# Antibody contacts with a Burkholderia DUF3562 protein

The target was a DUF3562 domain-containing protein from Burkholderia, possibly represented here by a single domain. Its binding site was a mostly helical surface of mixed hydrophobic and charged residues, together with a short loop.

Target sequence: MHQDTLFDSLLAAARRRSITEGEVMHMLDDEIARLADGARIHDYLRVIAIRRVRERIVSHARAADEAHARRPGAR

Starting antibody Fv: VH: EVQLVESGGGLVQPGGSLRLSCAASGYPISKYEIHWVRQAPGKGLEWIGGIQAGSGQTIFSPKFKGRFTISADTSKNTAYLQMNSLRAEDTAVYYCARAGFFQRFAYWGQGTLVTVSS VL: DIQMTQSPSSLSASVGDRVTITCRASSSISKYYLHWYQQKPGKAPKLLIYSAYVLESGVPSRFSGSRSGTDFTLTISSLQPEDFATYYCQQANTGSTFGQGTKVEIK

Structure prediction before any mutation:
Amino acid sequence: MHQDTLFDSLLAAARRRSITEGEVMHMLDDEIARLADGARIHDYLRVIAIRRVRERIVSHARAADEAHARRPGAR
Amino acid sequence: EVQLVESGGGLVQPGGSLRLSCAASGYPISKYEIHWVRQAPGKGLEWIGGIQAGSGQTIFSPKFKGRFTISADTSKNTAYLQMNSLRAEDTAVYYCARAGFFQRFAYWGQGTLVTVSS
Amino acid sequence: DIQMTQSPSSLSASVGDRVTITCRASSSISKYYLHWYQQKPGKAPKLLIYSAYVLESGVPSRFSGSRSGTDFTLTISSLQPEDFATYYCQQANTGSTFGQGTKVEIK
């Protein structure tokens, strides 16, 4: 149940950046493989992976928005 | 390119044992779970279990726990299904599949046939 | 232990028909762990839809998935000749369980 709302939030963030659902799943596959090095993939690792990918997408979107909106001297 | 190839199927008598192999290529098996799924002739798909090859941790359908074991050898990039105390109802095509996020199976082998005949 | 009851067991349809296949979970599952597969005779299953509604790469847009409570539905909006196959749902929320399959045959 928690994963439904968190994943929906991830997909919403991805849609704002025109990142496809397939691309999101590839990002999640890579992140869970990284997190699960030597361990069984558990539900908490999936939640962590979703959060990390969401933060990456949201952080990249903010950086892109700020770069797009920037003028010399702006903060 | 990700590929999975099963081998080791064949004819075996009831009560016998058989070990199937799932040779993976195109990625290191330590990074993903490999799962085993079987299909009896003319029947549906039945999940057996899976392994996180890096840790060796397994999960099984309750139906198969105790008779079947799953292992992996990361140096050979291969997972194994050990089947013991085989019965006629274990006759099936056995597939291995790689699990992605949410345990979706995007990559399957072609299957290997096991026939248990009295 | 979650059972997936798939219906119908088989159906006959013509090219161009809208086809609907349903899987019912015996208890609540997260939609993200519900997947649909297509299987043709002598071949391994092929992933069509994952997480209830997301199309796998290369799958035509005539395929779609939806959920209402514990009922999950696969829809083919306009059946094509290559769509005659057997379809399976899979829950992976707790262990993994497949539905018994739906054979889609030419009318």

All structures and outcomes were computed, with each effect obtained by comparing predicted interfaces, and none was measured. Heavy- and light-chain residues carry the prefixes H: and L:, target residues carry none, and numbering is sequential along each chain. Each trial was built on the best design so far and compared with it.

## CDR-H3 and the surrounding loops

In the first trial, the H:G100I/L:Y53S variant was predicted to bind less tightly than the starting design. H:G100 in CDR-H3 had lain just within reach of D29, and L:Y53 in CDR-L2 had grazed L11 and E21. The variant could not be placed reliably on the target. A branched isoleucine may have crowded the loop or restricted its backbone, although the swap was not tested alone.

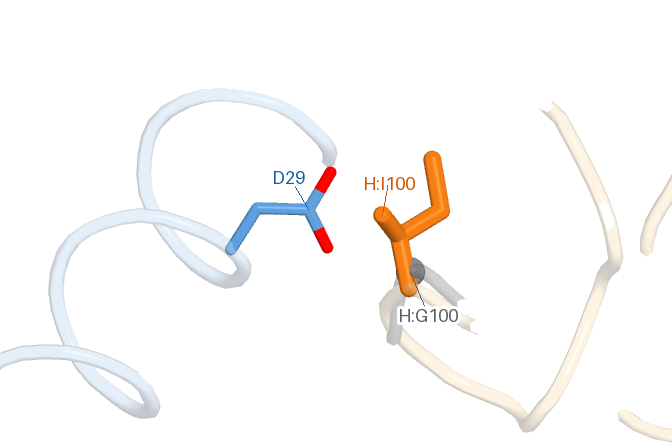
H:G100I beside D29, with the old side chain in gray, the new one in orange and target residues in blue. Each close-up shows one of several predicted models, with close polar atoms joined by dashes; a bond that most other predictions lack is treated as absent in the text.

H:Q57E/L:Y53S had little effect on predicted binding and was not kept. Like the glutamine, H:E57 in CDR-H2 rested against R40 and hydrogen-bonded to its backbone, but its charge produced no salt bridge. L:S53 made no lasting contact. That L:Y53S was tolerated here suggested H:G100I as the likelier cause of the previous loss.

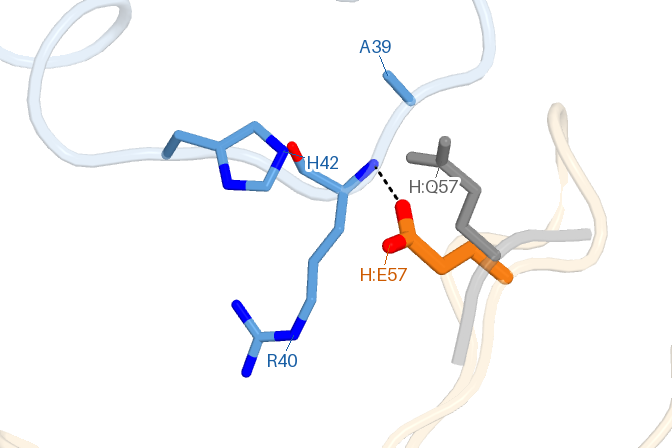
H:Q57E with target residues A39, R40 and H42.

With H:F101Y/L:Y50W introduced, predicted affinity fell. H:F101 in CDR-H3 had nestled among M25, L28, I32, R46, A49 and I50, while the framework residue L:Y50 lay against M25. No dependable binding mode emerged for the variant. A hydroxyl could be costly in that largely nonpolar pocket, and tryptophan could be too bulky beside M25, but the two effects were not separated.

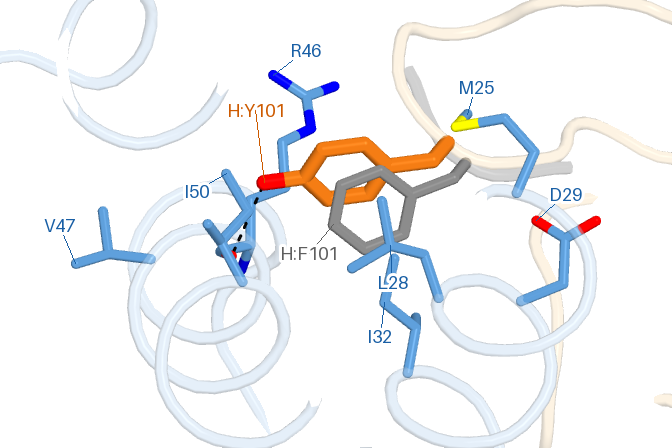
H:F101Y among target residues M25, L28, D29, I32, R46, V47 and I50.

The H:E33Y/H:R104K variant was expected to bind more weakly than the best design so far. H:E33 in CDR-H1 had contacted I41, and H:R104 in CDR-H3 had lain along M25 while forming a salt bridge with D29. The new complex was too uncertain to interpret. Lysine retains the charge but lacks arginine's flat, multiply hydrogen-bonding tip, which may have mattered, as may the added bulk near I41.

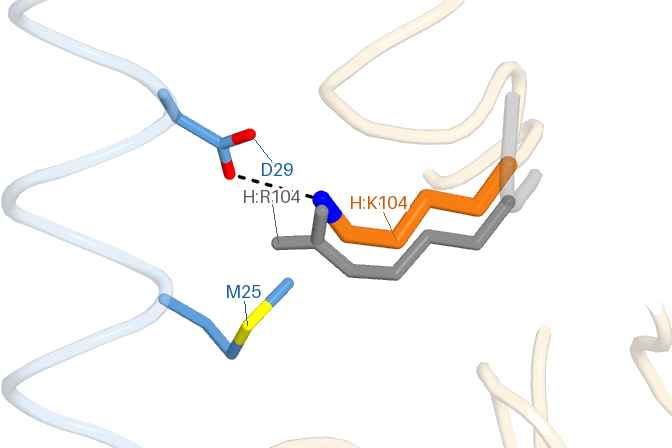
H:R104K with target residues M25 and D29.

The predicted effect of H:S55L/H:R104H was a reduction in binding, and the variant's position on the target was unresolved. H:S55 in CDR-H2 had sat against G38 and A39, where leucine might not fit. Histidine is shorter than arginine and mostly neutral, making it a poor partner for D29. Both replacements of H:R104 were consistent with a need for arginine, though each came with a second swap.

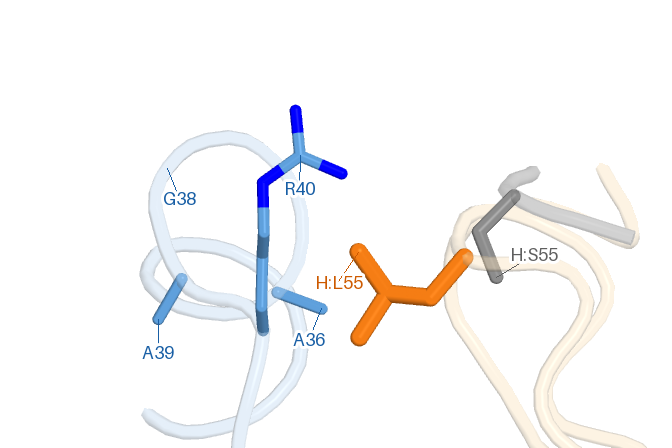
H:S55L near target residues A36, G38, A39 and R40.

With H:F102T/H:Q103D introduced, predicted affinity rose, and both CDR-H3 swaps were carried forward. H:T102 kept the phenylalanine's contact with F7 but gave up M25. H:Q103 had made no consistent contact, whereas H:D103 formed a salt bridge with R46. H:F101 also reached F7, H:I59 met R40, and H:E33 hydrogen-bonded to the I41 backbone. The charge pair and a better-seated loop were both plausible contributors.

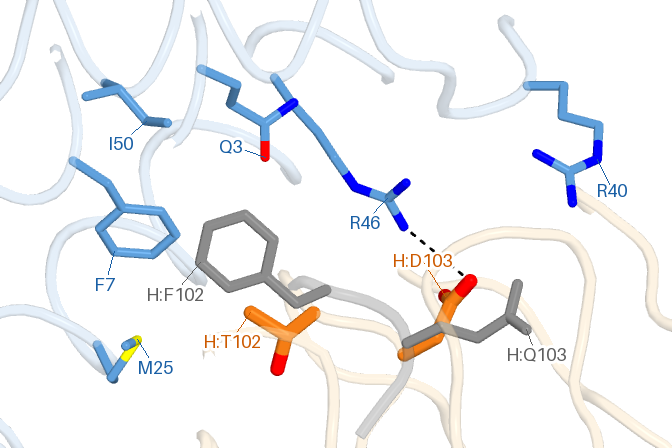
H:F102T/H:Q103D with target residues Q3, F7, M25, R40, R46 and I50.

The H:Y32F/L:S51G variant was predicted to bind less well than the best design so far. H:Y32 in CDR-H1 had only brushed D29 and D30, and the phenylalanine packed against D29 and A33. In CDR-L2, glycine lost the marginal contact of L:S51 with M25. A backbone hydrogen bond to R46 disappeared from H:F101, and another appeared from L:A92. These mixed changes did not clearly explain the decline.

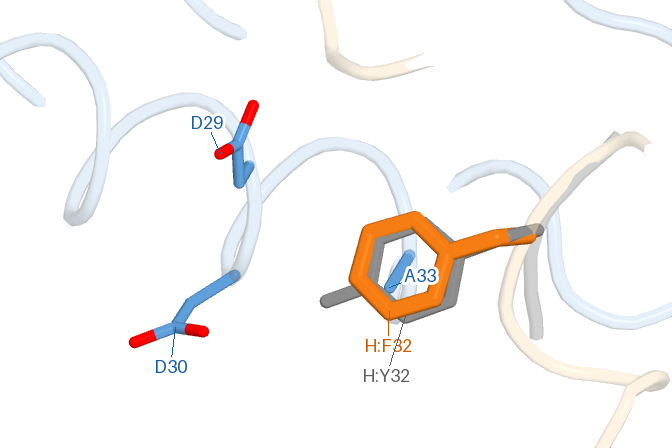
H:Y32F with target residues D29, D30 and A33.

## The target's N-terminus and G38–I41 loop

L:N93W improved predicted binding and was retained. The asparagine in CDR-L3 had no persistent partner, whereas tryptophan packed against M1. A broad indole ring suits a flexible, nonpolar methionine, so this lone swap probably helped by extending the hydrophobic interface to the target's N-terminus.

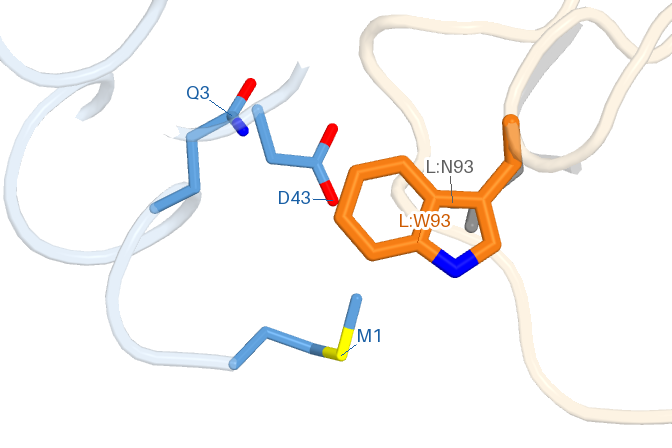
L:N93W with target residues M1, Q3 and D43.

With H:Q52W/H:Q57E introduced, modelled affinity increased, and this pair of CDR-H2 swaps joined the design. H:Q52 had contacted G38, A39 and R40, while tryptophan covered A39, R40 and I41. H:E57 exchanged the glutamine's hydrogen bond to the R40 backbone for a salt bridge with its side chain. H:G54 gained a backbone hydrogen bond with G38, and H:E33 lost its links to R40 and I41. Since H:Q57E had formed no salt bridge earlier, the tryptophan or the intervening swaps may have enabled it.

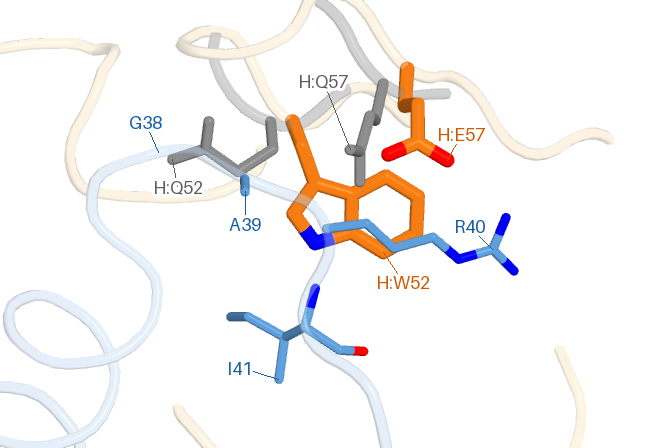
H:Q52W/H:Q57E against target residues G38, A39, R40 and I41.

## The helical face

The H:F101G variant was predicted to bind far more weakly than the best design so far. The phenylalanine had contacted F7, L28, D29, I32, R46, A49 and I50, and its backbone had hydrogen-bonded to D29 and R46. No credible complex was obtained without it. Glycine would leave the pocket empty and loosen the loop, and this single swap supported H:F101 as a central anchor.

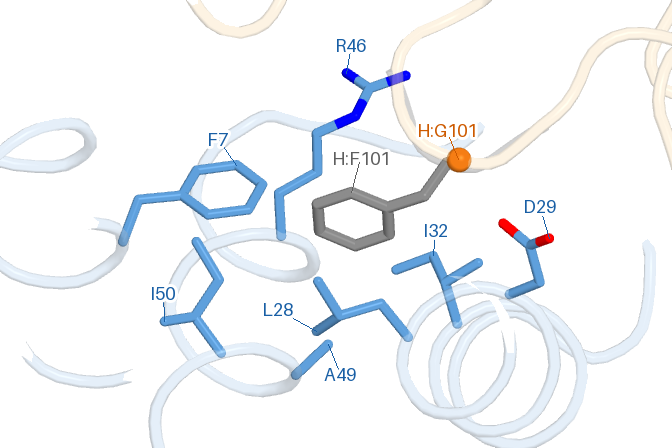
H:F101G, laid onto the earlier design's pose, with target residues F7, L28, D29, I32, R46, A49 and I50.

L:S30H caused a large drop in predicted binding. The serine in CDR-L1 had hydrogen-bonded to D4, and the histidine variant had no well-defined placement. A small hydroxyl can approach a carboxylate closely, and the larger imidazole presumably could not reproduce that geometry in the available space.

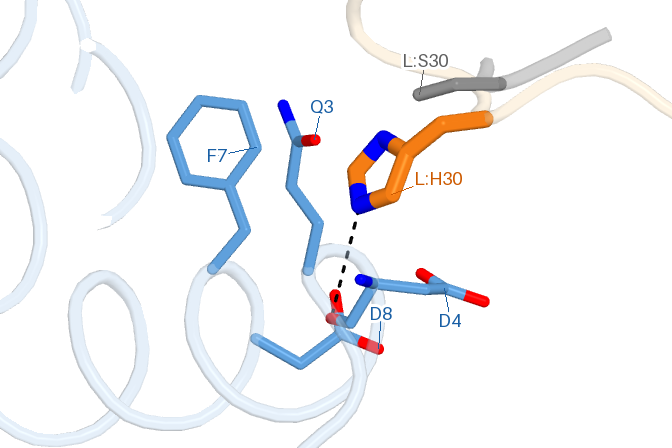
L:S30H with target residues Q3, D4, F7 and D8.

With L:V54G/L:S96T introduced, computed affinity rose, and both swaps were kept. L:V54 in CDR-L2 had packed against E21, which glycine scarcely reached. Neither serine nor threonine at L:96 in CDR-L3 held a contact with the target. Elsewhere, L:Y50 gained packing with E21, L:Y32 with D8 and H:R104 with M25, while H:F101 lost its packing with D29. Any benefit therefore seemed indirect, perhaps from neighbouring side chains settling closer to the target.

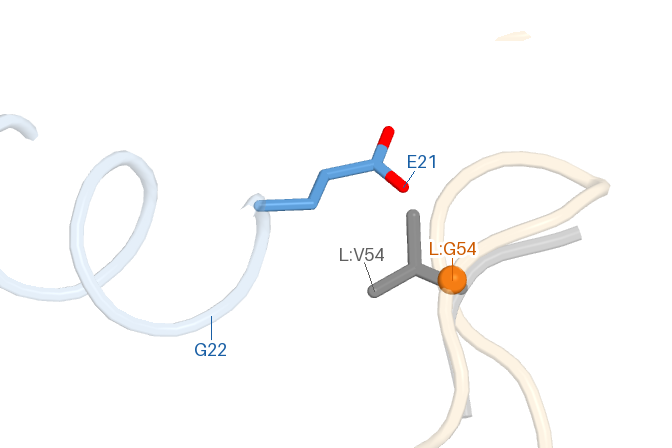
L:V54G with target residues E21 and G22.

The L:Y32K/L:W93V variant was expected to bind much less tightly than the best design so far. L:Y32 in CDR-L1 had spanned D4, F7, D8 and L11 and hydrogen-bonded to both the side chain and backbone of D8, while L:W93 covered M1. The variant's orientation on the target was left undetermined. Lysine could complement the aspartates, but the paired swaps removed both aromatic surfaces, a loss that charge apparently could not offset.

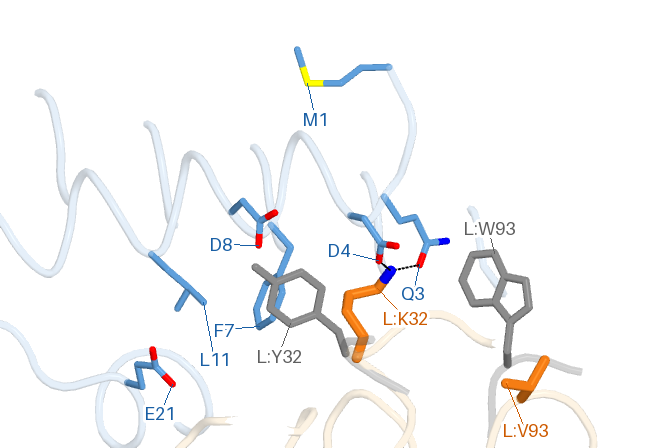
L:Y32K/L:W93V with target residues M1, Q3, D4, F7, D8, L11 and E21.

## The heavy-chain rim near D29 and A33

H:Y32K/H:G54Q sharply reduced predicted binding. H:K32 kept the packing that the tyrosine now made with D29 and added a salt bridge. In CDR-H2, H:Q54 still hydrogen-bonded to the G38 backbone, but the backbone-to-backbone bonds from positions H:54 and H:55 were lost. H:W52 shifted from A39 and R40 toward A36. Replacing glycine may have disturbed the fit between the two loops enough to outweigh the new charge pair.

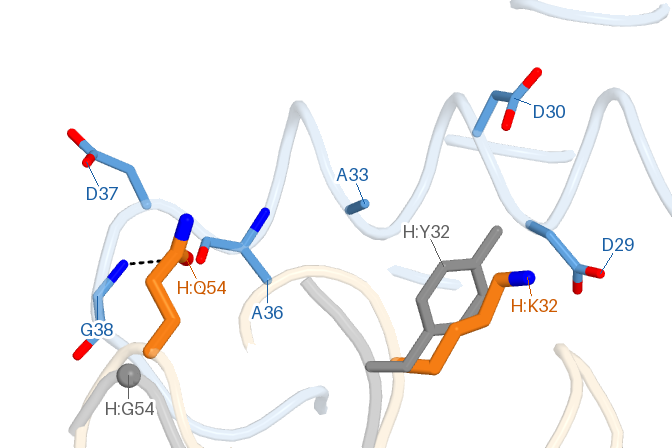
H:Y32K/H:G54Q with target residues D29, D30, A33, A36, D37 and G38.

With H:K31I/H:D103Q introduced, predicted affinity fell steeply, and no trustworthy arrangement of the complex was found. H:K31 in CDR-H1 had made only glancing contact with A33, whereas H:D103 had formed the salt bridge with R46. Neutralizing the aspartate was the more evident explanation, although a cost from placing isoleucine at the rim could not be excluded.

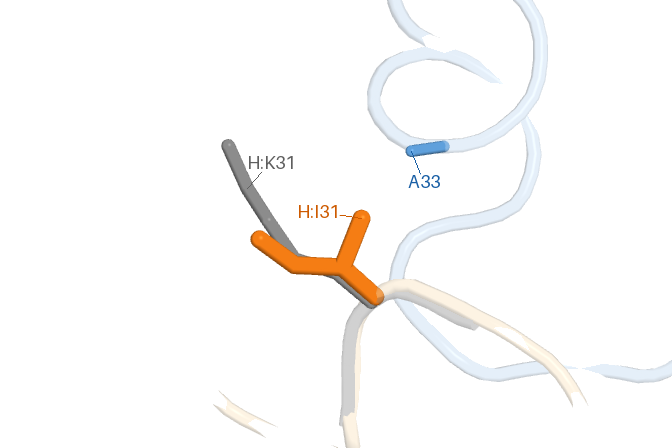
H:K31I, laid onto the earlier design's pose, beside target residue A33.

## The interface as a whole

The best design overall carried H:Q52W/H:Q57E/H:F102T/H:Q103D and L:V54G/L:N93W/L:S96T. It had a confidently modelled interface and was predicted to bind far better than the starting design.

Final design: VH: EVQLVESGGGLVQPGGSLRLSCAASGYPISKYEIHWVRQAPGKGLEWIGGIWAGSGETIFSPKFKGRFTISADTSKNTAYLQMNSLRAEDTAVYYCARAGFTDRFAYWGQGTLVTVSS VL: DIQMTQSPSSLSASVGDRVTITCRASSSISKYYLHWYQQKPGKAPKLLIYSAYGLESGVPSRFSGSRSGTDFTLTISSLQPEDFATYYCQQAWTGTTFGQGTKVEIK

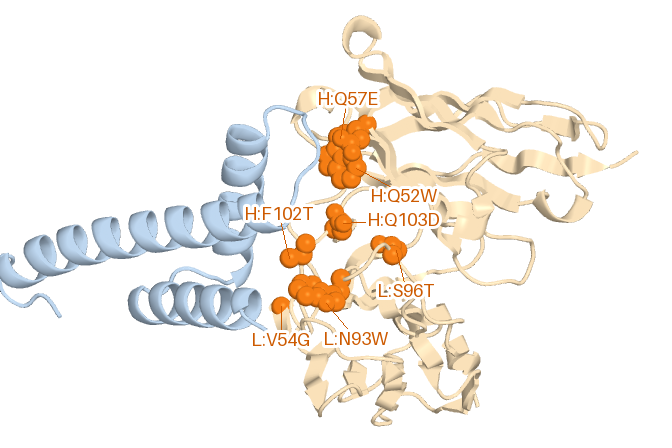
The final complex, with the target in pale blue, the binder in pale orange and side chains that differ from the start as orange spheres.

The predictions favored a phenylalanine at H:101, seated among F7, L28, I32 and I50, with further aromatic side chains around it: L:Y32 along D4–L11, L:W93 on M1 and H:W52 on A39–I41. Complementary charges accompanied these, with H:D103 and H:E57 facing R46 and R40, and H:R104 and L:K31 facing D29 and D8. Small residues suited the close approaches, notably L:S30 at D4 and probably H:G100 near D29 and H:G54 and H:S55 at G38.

The evidence was most direct for H:F101, L:S30 and L:W93, where swaps were tested alone, and the other preferences rested on paired swaps or modelled contacts. Overall, the predictions argued against emptying the hydrophobic pocket, enlarging residues at the close approaches, or disturbing established aromatic packing and backbone hydrogen bonds for the sake of an extra salt bridge.